User: The target is the DUF3489 domain-containing protein from Roseobacteraceae.

Target sequence: MAKSRQTKTDKVREMLSRPQGSSLESICKATGWQSHSARAVLSGFRKAGYTVVRSTDGKNNKTRSVYRITASPEMAT

Starting nanobody, numbered sequentially along the chain: DVQLQASGGGSVQAGGSLRLSCVASQNINNFLDMGWYRQVPGSQRERVALIGRTRTKYAGSVEGRFTISRDNAKNSIYLQMNNLKPEDSAVYYCRALRYRTYWGQGTQVTVSS

Computed backbone of the complex, before any changes:
Amino acid sequence: MAKSRQTKTDKVREMLSRPQGSSLESICKATGWQSHSARAVLSGFRKAGYTVVRSTDGKNNKTRSVYRITASPEMAT
Amino acid sequence: DVQLQASGGGSVQAGGSLRLSCVASQNINNFLDMGWYRQVPGSQRERVALIGRTRTKYAGSVEGRFTISRDNAKNSIYLQMNNLKPEDSAVYYCRALRYRTYWGQGTQVTVSS
């Protein structure tokens, strides 16, 4: 293997695999990515077979999406 | 790095039981899922049982006979194997998924007629 260190994509997958998940803002802060790049990576997770769910914090009038991975490709089928 | 140590294999007669254990070097709450796979020489590893945050999943050939479980305090998963058959003979591997897949070195299970 070229490296054993965690890539940014691996880091995001780990952030979303925690029970609390992560907001898009937190993903961008952790990676240095812009929103469109973070969204592309989330789309890539779905294409790879991960179950990525979105929930919203509906508190007050602000909508804030929290993303979580709830199943691996192996578990989802 | 994550290290997985599988144990509990051995030889039993058909109809017998074994319990496999897999101890992880990190908190298993960090994994999206864990599971057991098995392999006979010359074949691909096959999934036996998976345990995720809310669900478990079994291969059809072992459903009703095998039970996967988790003990977070001991950073371990287990496979209780009941009513063992000769076709269950294989090397059993523990697998864990965090952001990538990690494998243990396996434990041999041999079931004789």

Model: All structures and outcomes here are model predictions, untested by experiment.

User: The first round swaps L to I at position 32 in CDR1 and R to S at position 98 in CDR3. What happens?

Model: The pair is expected to help and becomes the template. I32 keeps leucine's packing against target Y50, I69, A71 and S72 and adds S17. S98 gives up a salt bridge to target E14, which is apparently dispensable. Neither swap can be credited alone.

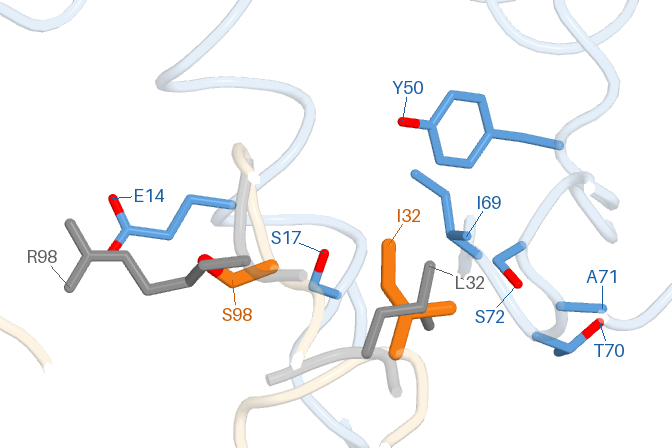
Positions 32 (L to I) and 98 (R to S) near target E14, S17 and Y50, with old side chains gray, new ones orange and target residues blue. In every panel, a dashed line is a polar contact in that particular model; the description keeps to bonds found in a majority of the models.

User: What about R to L at position 100, in CDR3?

Model: This is expected to hurt. Arginine only grazes target K3, and leucine finds no lasting contact. The binder's Y99 also loses its backbone hydrogen bond to target R13, so the cost may be indirect.

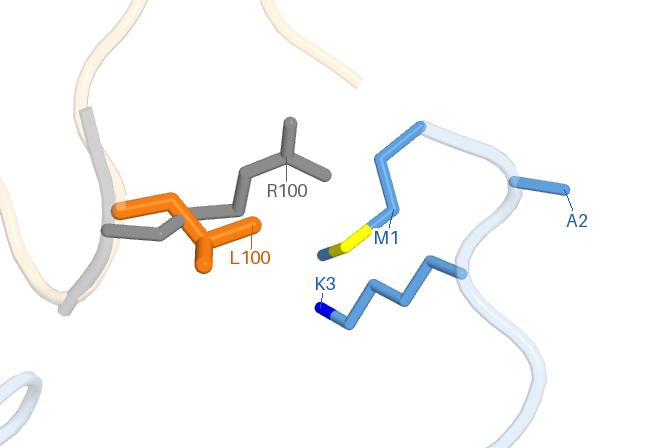
R to L at position 100, beside target M1, A2 and K3.

User: And L to G at position 50 with R to N at position 55, both in CDR2?

Model: Together they are expected to hurt. Glycine forfeits leucine's packing on target E74 and M75, while N55 trades packing on M75 for a hydrogen bond to its backbone. Less cover for the greasy methionine may be the problem.

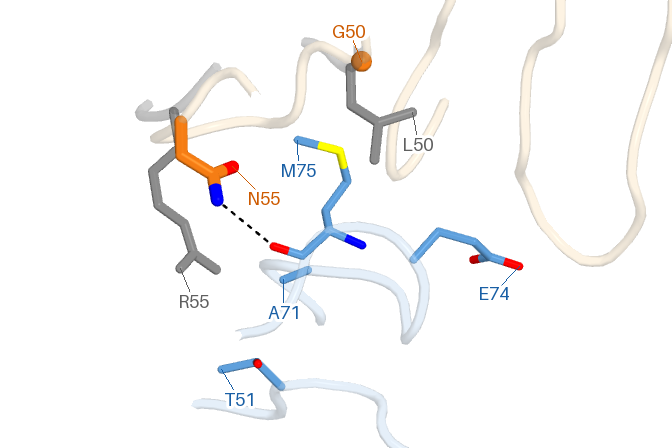
L to G at position 50 and R to N at position 55, near target E74 and M75.

User: How does R to V at position 53, in CDR2, fare?

Model: It is expected to help, and V53 joins the template. Arginine's hydrogen bond to the backbone of target S17 goes, and valine merely brushes target R68 and T70. The binder's K57 gains packing on target T77. Removing a positive charge near target R18 and R68 may ease repulsion.

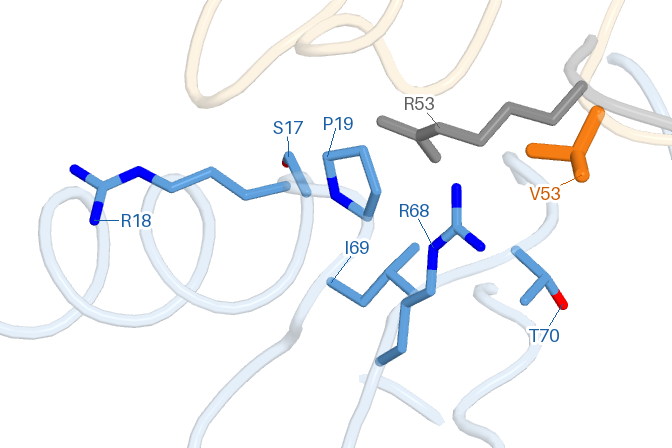
R to V at position 53, near target S17, R18 and R68.

User: Next, G to Q at position 52 in CDR2, with Y to M at position 99 in CDR3?

Model: Expect these to hurt badly. In the template, G52 lies just against target M75, and Y99 rests on target Q6, D10 and E14. The variant cannot be placed reliably, so its contacts cannot show which swap is responsible.

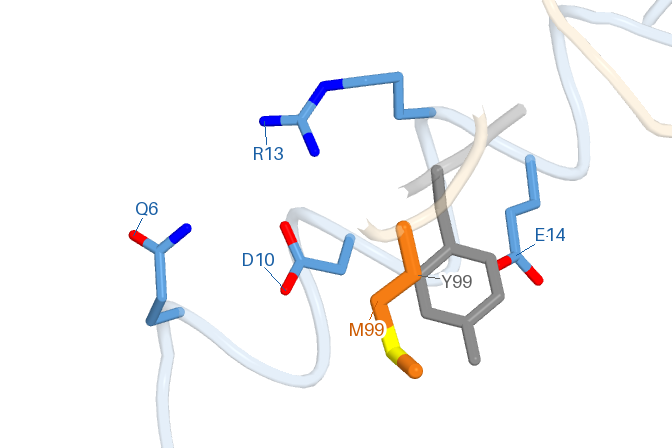
Y to M at position 99, with target Q6, D10, R13 and E14.

User: What of N to T at position 30 and D to E at position 33, in CDR1?

Model: They are expected to hurt a great deal. Position 30 hardly touches the target either way. E33 keeps aspartate's hydrogen bond to target S72 and adds contacts with that residue's backbone and M75, while the binder's I32 slips off S72. These changes do not readily explain so large a setback.

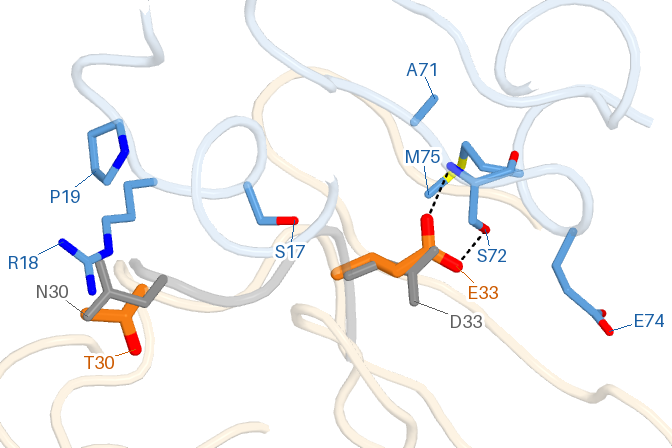
N to T at position 30 and D to E at position 33, near target S17 and S72.

User: Suppose we swap L to Y at position 50 and V to W at position 53?

Model: That is expected to hurt severely, and no dependable binding arrangement emerges. Leucine's fit against target E74 and M75, or valine's light touch on target R68 and T70, may leave too little room for an aromatic ring.

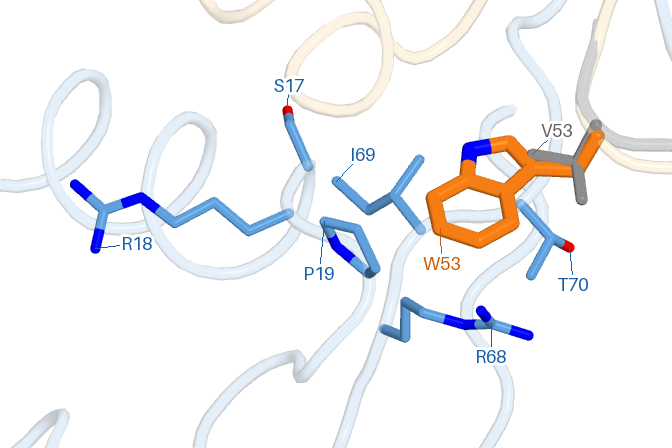
V to W at position 53, near target P19, R68 and T70.

User: How about R to G at position 55 and S to T at position 98?

Model: The combination is expected to hurt. Glycine loses arginine's packing on target M75 and hydrogen bond to its backbone, and T98 loses serine's faint contacts with target R13 and S17. New packing by the binder's N30 and T54 does not seem to compensate.

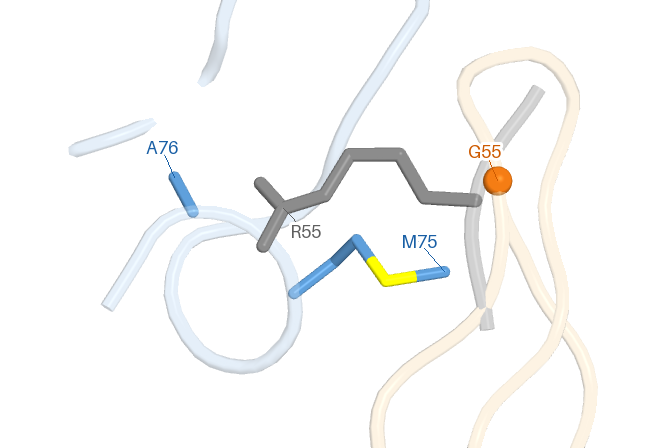
R to G at position 55, beside target M75 and A76.

User: What does I to M at position 32 do?

Model: It is expected to hurt considerably. Methionine keeps target Y50, I69 and S72 and reaches R13, but leaves S17 and A71. Hydrogen bonds from the binder's R55 and Y99 vanish too. A compact, branched side chain probably seats the interface better than a long, flexible one.

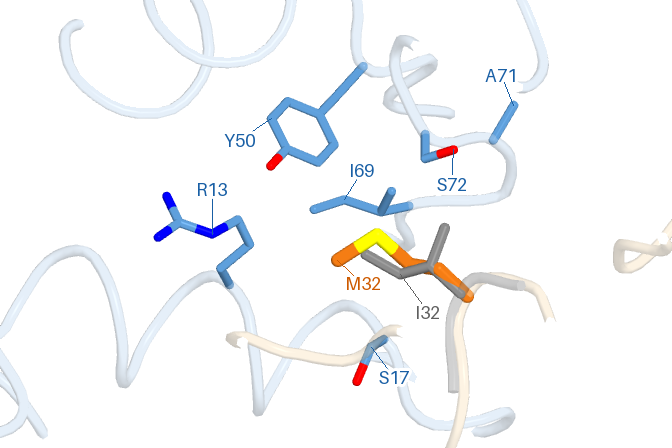
I to M at position 32, among target R13, Y50, I69 and A71.

User: And D to Y at position 33?

Model: This swap is expected to hurt greatly, leaving the complex uncertain. A bulky ring probably cannot reproduce aspartate's short-range hydrogen bond to target S72.

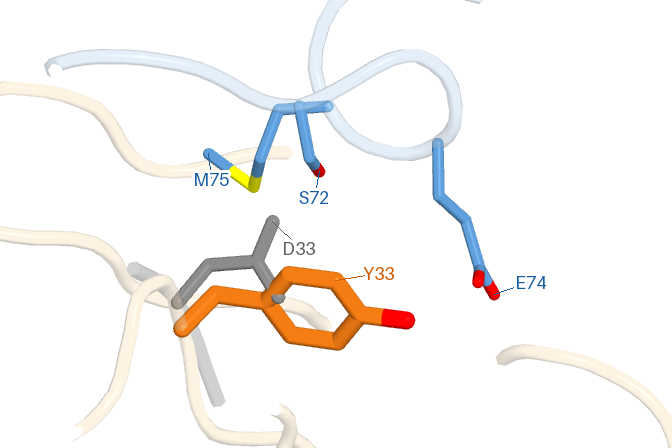
D to Y at position 33, near target S72, E74 and M75.

User: What about D to L at position 33?

Model: Leucine is expected to hurt. It packs against target E74 and M75, but its side chain cannot hydrogen-bond to S72. The binder's I32 and L50 also lose some packing, suggesting that hydrophobic contact is a poor substitute here.

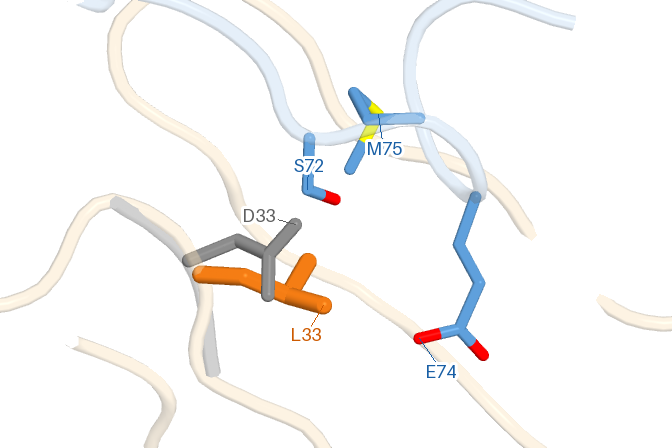
D to L at position 33, near target S72, E74 and M75.

User: The next round swaps G to L at position 52. How does it go?

Model: It is expected to hurt badly, with no trustworthy placement on the target. Glycine sits close to target M75, where a side chain may crowd the interface or strain the binder's loop.

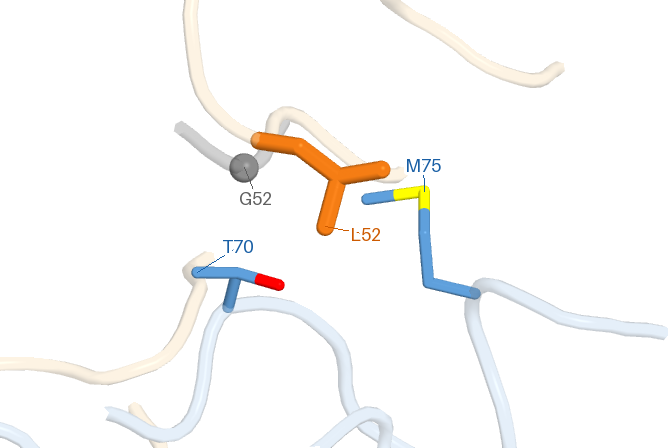
G to L at position 52, overlaid on the earlier design's pose near target T70 and M75.

User: And L to R at position 50?

Model: Arginine is expected to hurt. It keeps leucine's contact with target M75 but loses E74, forming no salt bridge despite the opposite charge. The binder's R55 also lets go of M75, so the longer side chain may disturb its neighbours.

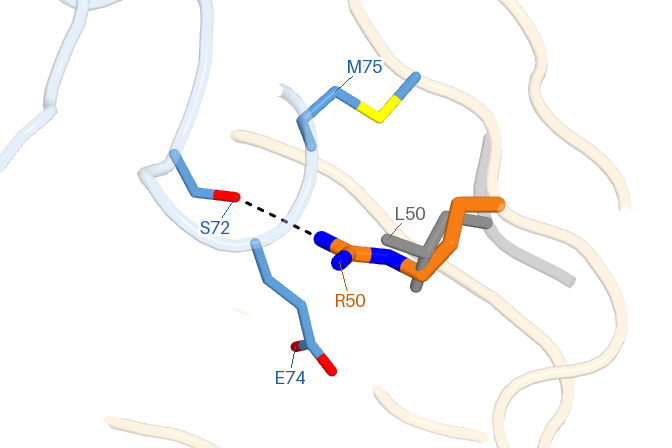
L to R at position 50, near target S72, E74 and M75.

User: What happens with Y to V at position 99?

Model: That is expected to hurt. Valine still meets target D10 and E14, but loses Q6 and the backbone hydrogen bond to target R13. Branching so close to the backbone may distort that bond's geometry.

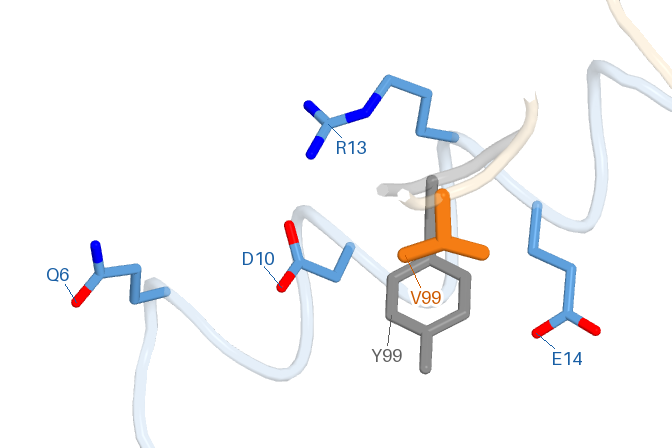
Y to V at position 99, with target Q6, D10, R13 and E14.

User: And S to G at position 98?

Model: Expect it to hurt. Serine skims target R13 and S17, glycine only R13, and the binder's K57 loses packing on target T77. Such small changes explain little, though glycine may loosen CDR3.

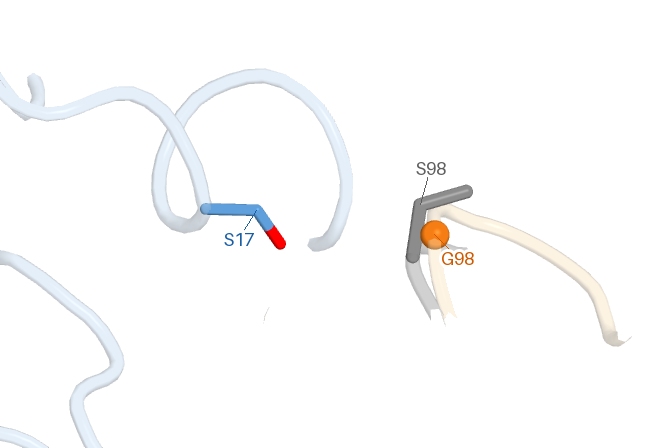
S to G at position 98, beside target S17.

User: How does G to Y at position 52 fare?

Model: It is expected to hurt severely, and the complex cannot be modelled with confidence. As with leucine, the space glycine leaves beside target M75 seems too tight.

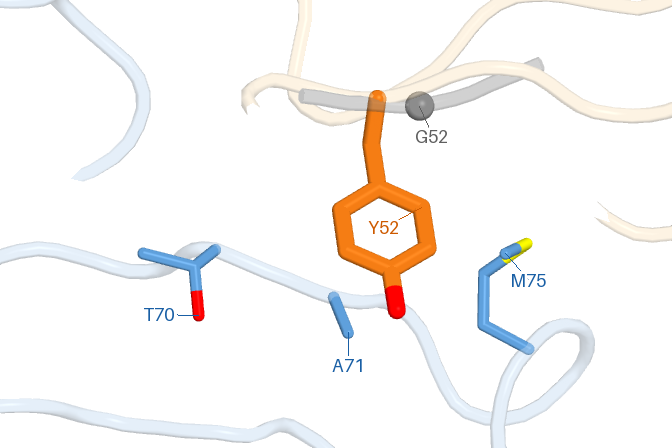
G to Y at position 52, near target T70, A71 and M75.

User: What about K to G at position 57, in CDR2?

Model: This is expected to hurt a lot. Lysine hydrogen-bonds to the backbone of target E74 and T77 and packs against M75 and T77. With glycine no reliable arrangement is found, suggesting that lysine anchors the target's C-terminal end.

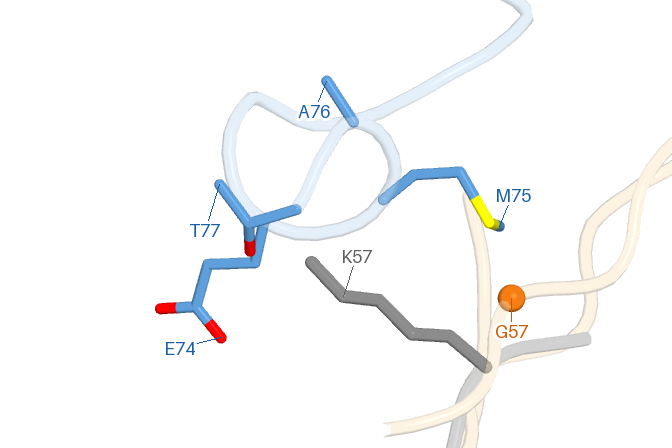
K to G at position 57, beside target E74 to T77.

User: And K to Q at position 57?

Model: Glutamine is expected to hurt. It hydrogen-bonds to the backbone of target M75 and T77 but misses E74, and the binder's R55 loses its hydrogen bond to M75. Lysine's reach and positive charge probably suit these backbone carbonyls better.

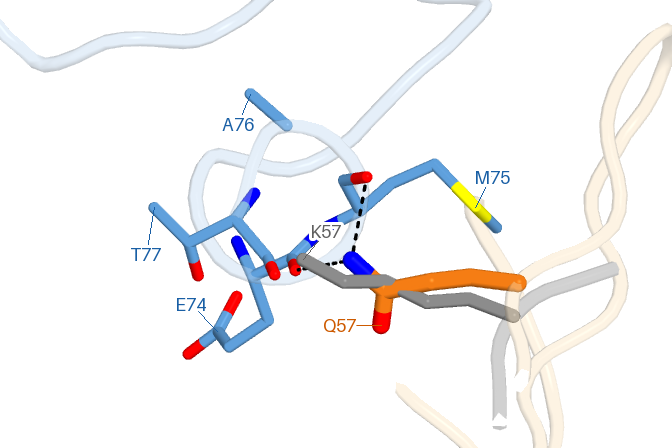
K to Q at position 57, beside target E74 to T77.

User: What does Y to A at position 99 do?

Model: It is expected to help greatly, and A99 enters the template. Alanine loses target Q6 but keeps the packing on D10 and E14 and, unlike valine, the backbone hydrogen bond to R13. A methyl group may let the loop settle against this target helix, although the contacts alone do not explain the size of the gain.

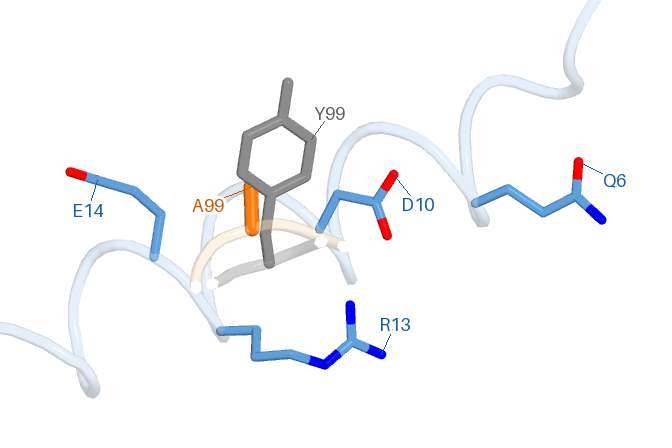
Y to A at position 99, with target Q6, D10, R13 and E14.

User: Which design is best overall?

Model: The current template, carrying I32, V53, S98 and A99, is predicted to be far better than the start, with a confidently modelled interface.

Final sequence: DVQLQASGGGSVQAGGSLRLSCVASQNINNFIDMGWYRQVPGSQRERVALIGVTRTKYAGSVEGRFTISRDNAKNSIYLQMNNLKPEDSAVYYCRALSARTYWGQGTQVTVSS

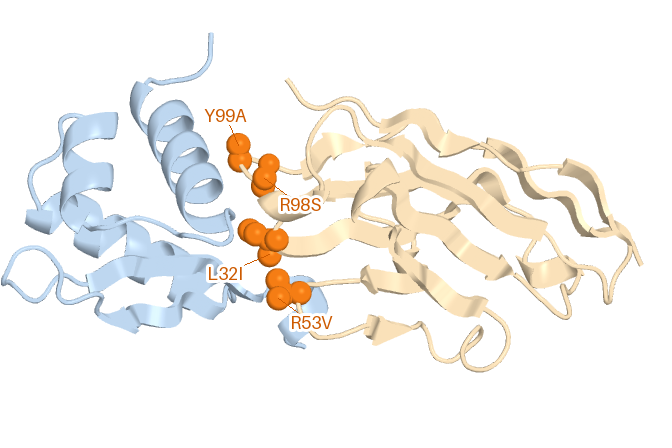
The final complex, with the target pale blue, the binder pale orange and changed side chains as orange spheres.

User: So what does this target want from a binder?

Model: The predictions favor a compact, branched hydrophobe at binder position 32, against target Y50, I69 and A71, and a short hydrogen-bonding aspartate at 33 for target S72. Around the target's C-terminal end, they favor leucine at 50 for packing, with long, positive side chains at 55 and 57 to cover M75 and bond to the backbone. Position 99 does best as alanine, with its backbone bonded to target R13. Valine suits 53, serine suits 98, and arginine is worth keeping at 100.

They disfavor replacing glycine at 52 with anything bulky, methionine at 32, larger or greasy residues at 33, valine at 99, and shortening lysine at 57. Close fit appears to matter more than side-chain size or extra contacts.